The target is the pyocin activator protein PrtN from Rhodobacterales, possibly just one domain of it: MDTNSIVILAEMYGRHCNYKLSTVSTYAVNDGKRLPHLKNGGGCTVKTAERMMAWFDANWPRDLAWPRDIPRPSKPRKDAA

The site is mostly helical. It takes in target S22 to V29, the N30 to G32 loop, basic K33 and R34, and a stretch around T45, K47 and R51 (numbered along that sequence).

The starting binder is an antibody Fv, with each chain numbered sequentially: VH: QVQLQQSGSELVRPGASVKLSCKASGYTFTDQLMHWVKQRPGQGLEWIGTIAPEHGDTYYDEKFKNKATLTVDTSSSTAFMQLSSLTSEDSAVYFCTRLLFDDDTDTAYMYWGQGTLVTVSA VL: QAVVTQESALTTSPGETVTLTCRSSTGAIRDYDHLNWVQEKPDHFFTGLIGDTSNRVPGVPARFSGSLIGHKAALTITGAQTEDESVYFCALLYNKRLVFGGGTKLTVL

All structures and binding effects here are computed, and none has been tested experimentally.

Problem: Heavy-chain A108 has no lasting target contact, while light-chain H34 hydrogen-bonds to target R51 and the V29 backbone. What is the net effect of heavy-chain A108L with light-chain H34M?

Solution: A predicted gain in binding, making this the current lead. L108 reaches target N30, and M34 rests against target V29 and R51. Added nonpolar contact may outweigh the lost hydrogen bonds, though neither mutation can be credited alone.

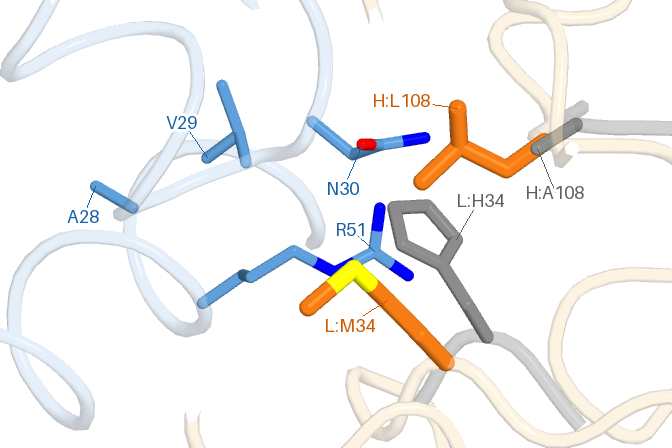
Light-chain H34M and heavy-chain A108L near target V29, N30 and R51, with old side chains gray, new ones orange and target residues blue. Throughout, dashed lines are the polar contacts of just the one model drawn; the text counts only contacts that most of the models share.

Problem: Heavy-chain Y59 hydrogen-bonds to target Y27, and light-chain Y32 lies across target K47, E50, R51 and A54. Does heavy-chain Y59L with light-chain Y32D hurt binding?

Solution: Yes, predicted binding falls sharply. L59 loses Y27, while D32 keeps R51 but puts a negative charge beside target E50. Repulsion and lost aromatic surface are plausible causes.

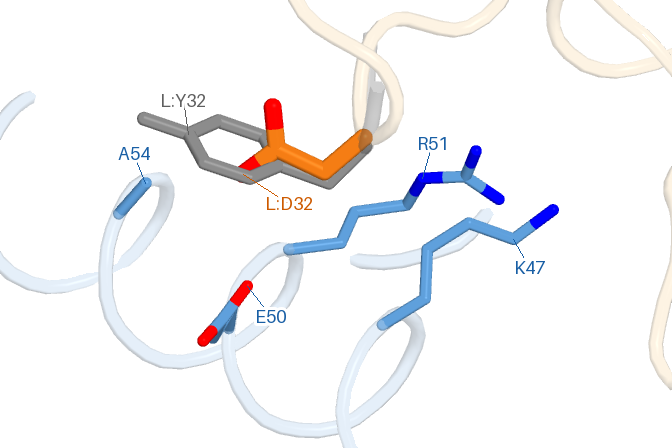
Light-chain Y32D beside target K47, E50, R51 and A54.

Problem: Heavy-chain L33 sits against target T26 and Y27, and light-chain Y32 covers the target helix around R51. Can I order heavy-chain L33A with light-chain Y32V without losing binding?

Solution: No, expect a large drop. A33 keeps only its backbone hydrogen bond to target N30, and V32 no longer reaches target K47 or A54. The smaller side chains probably leave the interface underfilled.

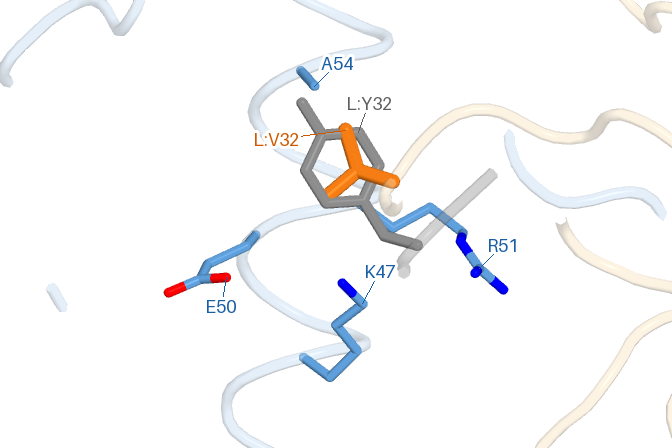
Light-chain Y32V beside target K47, E50, R51 and A54.

Problem: Heavy-chain D103 forms a salt bridge with target R34, as light-chain D52 does with target K47 and R51. What happens if we introduce heavy-chain D103Y and light-chain D52Y?

Solution: Predicted binding decreases greatly. Y103 leans on R34 and Y52 on R51, but the rings apparently cannot replace charge pairing.

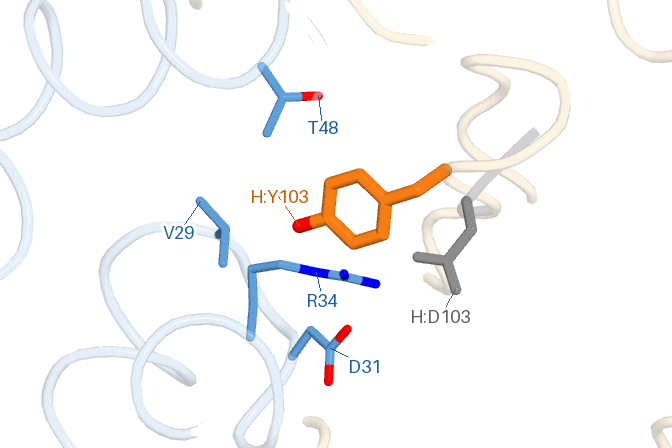
Heavy-chain D103Y near target D31 and R34, with the old binder overlaid on the new pose.

Problem: Light-chain D52 pairs with target K47 and R51, and light-chain K96 touches target Y27. What affinity change is expected from D52Q with K96V?

Solution: A predicted decrease. V96 still touches Y27, while Q52 has only a backbone hydrogen bond to K47. Losing the salt bridges is the likelier cause.

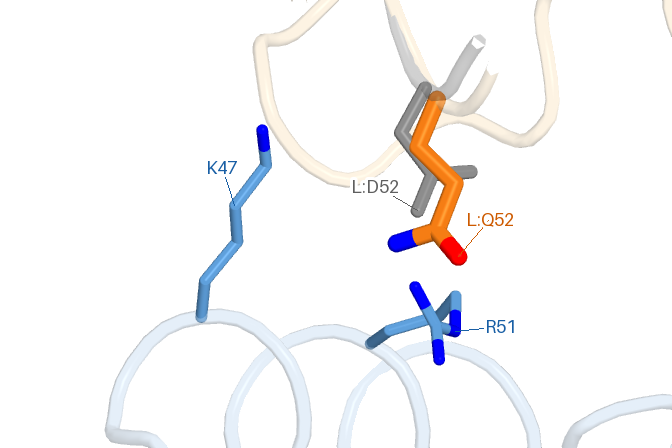
Light-chain D52Q beside target K47 and R51.

Problem: Heavy-chain D57 hydrogen-bonds to target Y27. What is the net effect of D57N?

Solution: A loss in predicted binding. N57 keeps the hydrogen bond, so the contacts do not explain it. A charged carboxylate may simply be a better partner for the tyrosine hydroxyl.

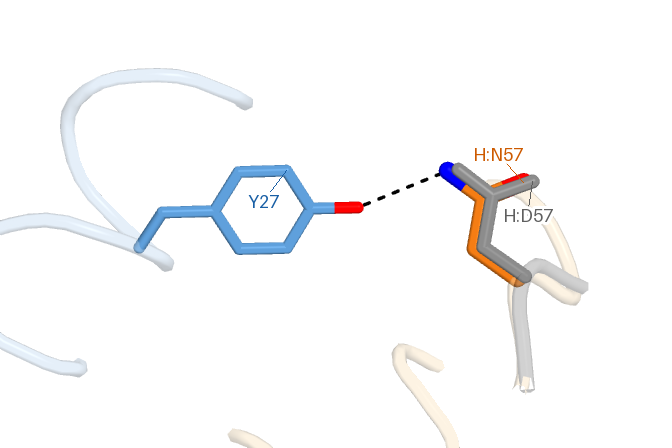
Heavy-chain D57N beside target Y27.

Problem: Heavy-chain Q32 touches target N30, and heavy-chain D106 hydrogen-bonds to target T45, K47 and T48. Does Q32H with D106E hurt binding?

Solution: No, it is predicted to help, and this mutant becomes the current lead. H32 hydrogen-bonds to the target N30 backbone and touches target D31. E106 keeps its partners and adds target C44 and the T45 backbone, plausibly through its longer reach.

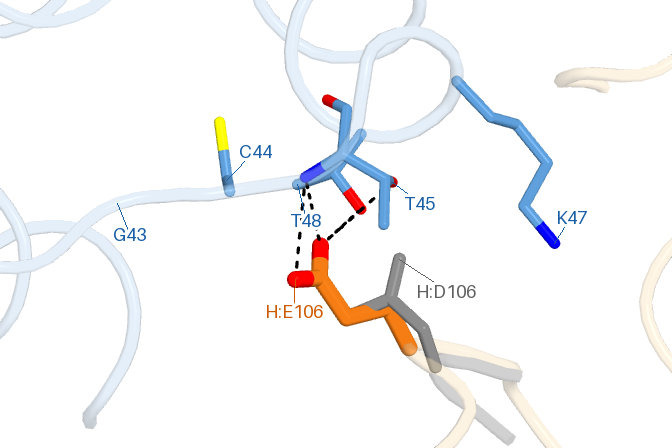
Heavy-chain D106E among target C44, T45, K47 and T48.

Problem: Heavy-chain L108 touches target N30, and light-chain D52 still pairs with target K47 and R51. Can I safely order heavy-chain L108F with light-chain D52M?

Solution: No, modeled binding drops steeply. F108 keeps N30, and both new side chains contact R51, but the salt bridges vanish. Burying that arginine without its acidic partner may be costly.

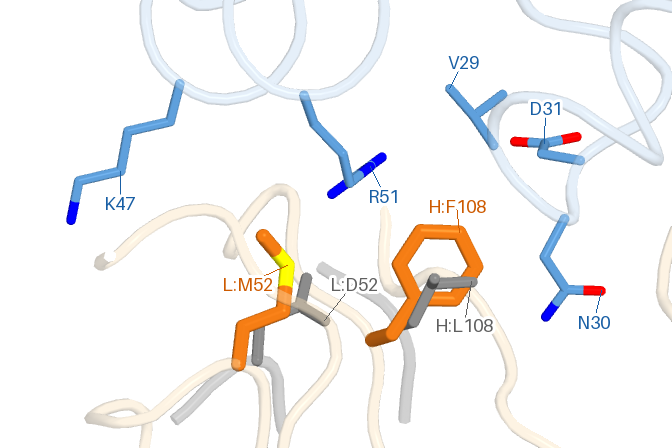
Heavy-chain L108F and light-chain D52M near target N30, K47 and R51.

Problem: Heavy-chain L33 contacts target T26, Y27 and N30, while heavy-chain F101 contacts target V29, D31 and R34. What happens with L33M and F101H?

Solution: Predicted binding decreases sharply. H101 hydrogen-bonds to target D31 and R34 but leaves V29, and M33 loses T26. The new polar bonds may not make up for a poorer fit.

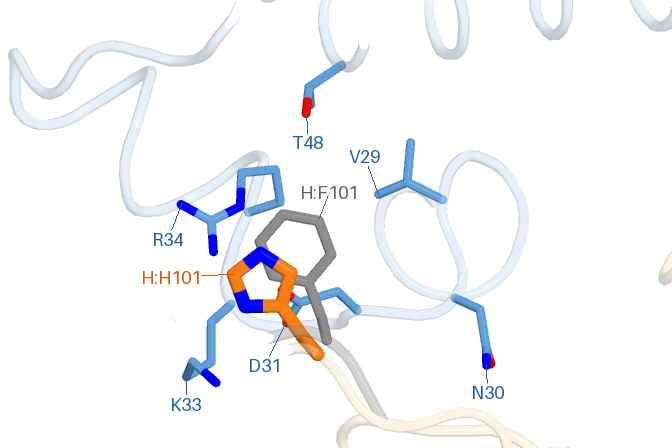
Heavy-chain F101H near target V29, D31 and R34.

Problem: With heavy-chain F101 still against target V29, D31 and R34, what affinity change is expected from F101P?

Solution: A predicted increase, and this becomes the current lead. P101 retains only target D31, and target R34 switches its salt bridge from heavy-chain D103 to E106. Light-chain D52 also loses its bridge to target K47. Proline may help by shaping the loop.

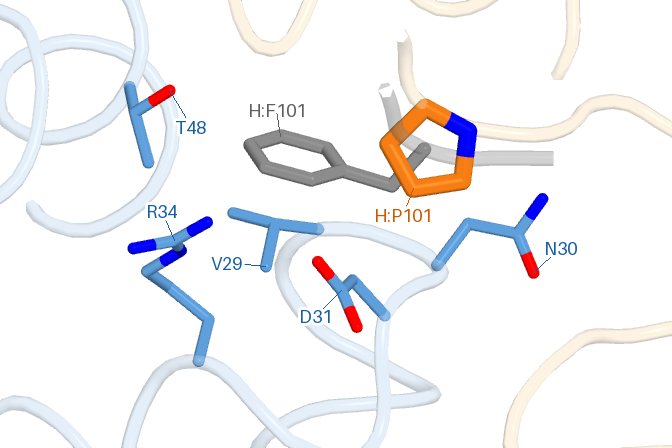
Heavy-chain F101P near target V29, D31 and R34.

Problem: Heavy-chain T30 makes no persistent contact, while heavy-chain H32 meets target N30 and D31. What is the net effect of T30L with H32R?

Solution: A large predicted loss. L30 stays off the target, and R32 keeps its partners while adding a salt bridge to target D31. The contacts offer no explanation, though arginine may be hard to accommodate here.

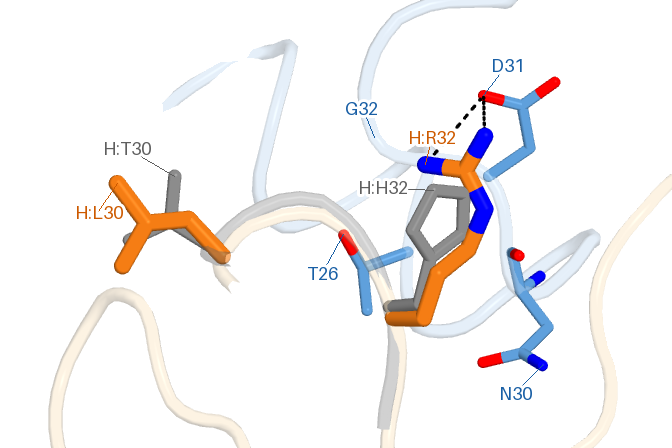
Heavy-chain H32R and T30L near target T26, N30, D31 and G32.

Problem: Heavy-chain P101 rests on target D31, and heavy-chain L108 now only grazes target V29, N30 and R51. Does P101H with L108A hurt binding?

Solution: Yes, predicted binding suffers badly. H101 only brushes target N30 and D31, A108 loses contact, and the binder shifts, with heavy-chain E106 releasing target R34. Proline, leucine or both may help hold the loop in place.

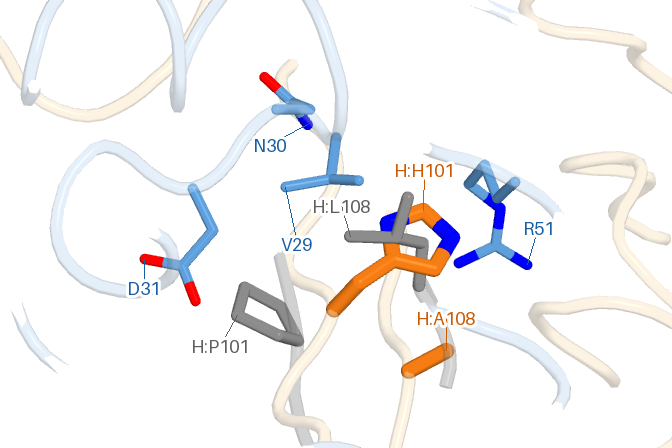
Heavy-chain P101H and L108A near target V29, N30, D31 and R51.

Problem: Heavy-chain Y59 hydrogen-bonds to target Y27, and light-chain N55 skims target K47. Can I order heavy-chain Y59H with light-chain N55K without losing binding?

Solution: Yes, predicted binding holds about steady, and the current lead stays. H59 and K55 make only faint contact with Y27 and K47, respectively, suggesting that the Y59 hydrogen bond is dispensable.

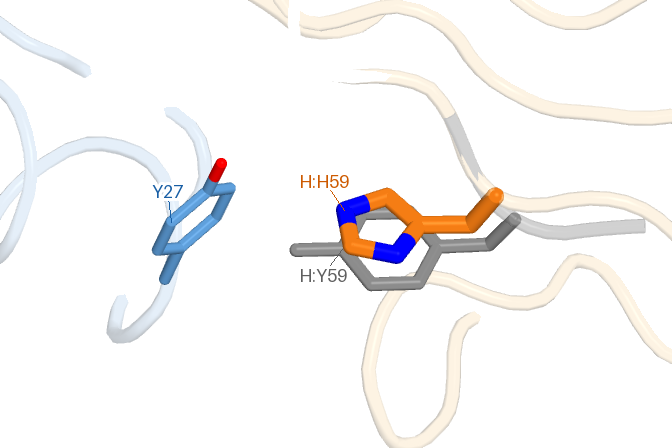
Heavy-chain Y59H beside target Y27.

Problem: Heavy-chain T28 scarcely reaches target K33, and light-chain S54 scarcely reaches target K47. What happens if we introduce heavy-chain T28H and light-chain S54D?

Solution: Predicted binding stays roughly put, so neither is kept. H28 settles against K33 and D54 forms a salt bridge with K47. Contacts with flexible lysines may offer little over contact with water.

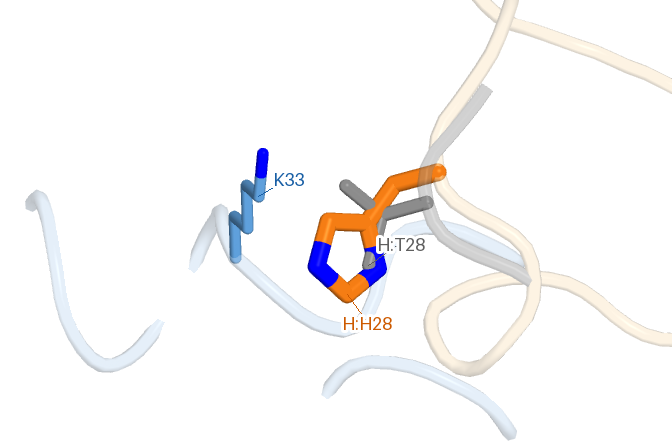
Heavy-chain T28H beside target K33.

Problem: Heavy-chain H32 hydrogen-bonds to the target N30 backbone and touches target D31. What affinity change is expected from the reversion H32Q?

Solution: None to speak of is predicted, and the current lead keeps H32. Q32 preserves the backbone bond and hydrogen-bonds to target D31. This hints that heavy-chain D106E drove the earlier paired gain.

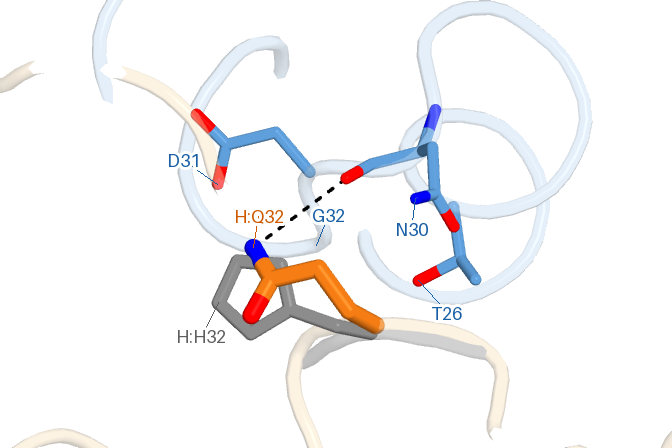
Heavy-chain H32Q near target N30 and D31.

The best design carries heavy-chain Q32H, F101P, D106E and A108L with light-chain H34M. It has a confidently modeled interface and is predicted to bind far better than the start: VH: QVQLQQSGSELVRPGASVKLSCKASGYTFTDHLMHWVKQRPGQGLEWIGTIAPEHGDTYYDEKFKNKATLTVDTSSSTAFMQLSSLTSEDSAVYFCTRLLPDDDTETLYMYWGQGTLVTVSA VL: QAVVTQESALTTSPGETVTLTCRSSTGAIRDYDMLNWVQEKPDHFFTGLIGDTSNRVPGVPARFSGSLIGHKAALTITGAQTEDESVYFCALLYNKRLVFGGGTKLTVL

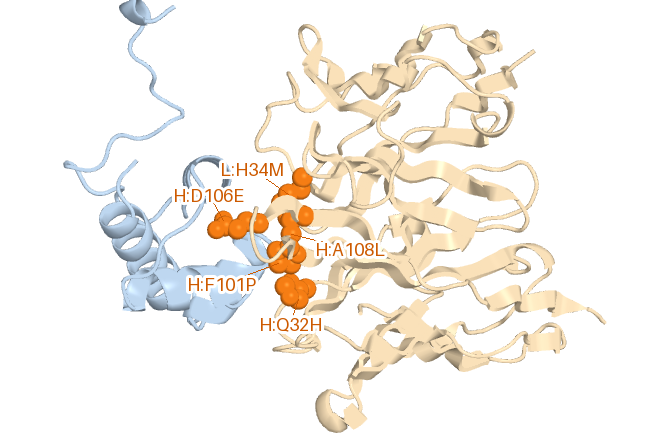
The final complex, with the target pale blue, the binder pale orange and the mutated side chains as orange spheres.

For this target, the predictions favor well-placed acids: heavy-chain E106 reaching target R34, T45 and T48, heavy-chain D57 at target Y27, and light-chain D52 at target R51. Around target V29 to D31, they favor heavy-chain P101 and L108, with histidine or glutamine at heavy-chain position 32. Substantial side chains cover the helices, with heavy-chain L33 on target T26 and Y27, and light-chain Y32 and M34 on target R51.

The predictions argue against neutralizing heavy-chain D57 or light-chain D52, shrinking the leucines or light-chain Y32, adding an acid beside target E50, and using heavy-chain R32 or H101. Apart from D57N, these warnings come from paired mutations, so individual blame is uncertain. Extra salt bridges alone do not ensure better predicted binding, and fit and loop shape appear to matter as well.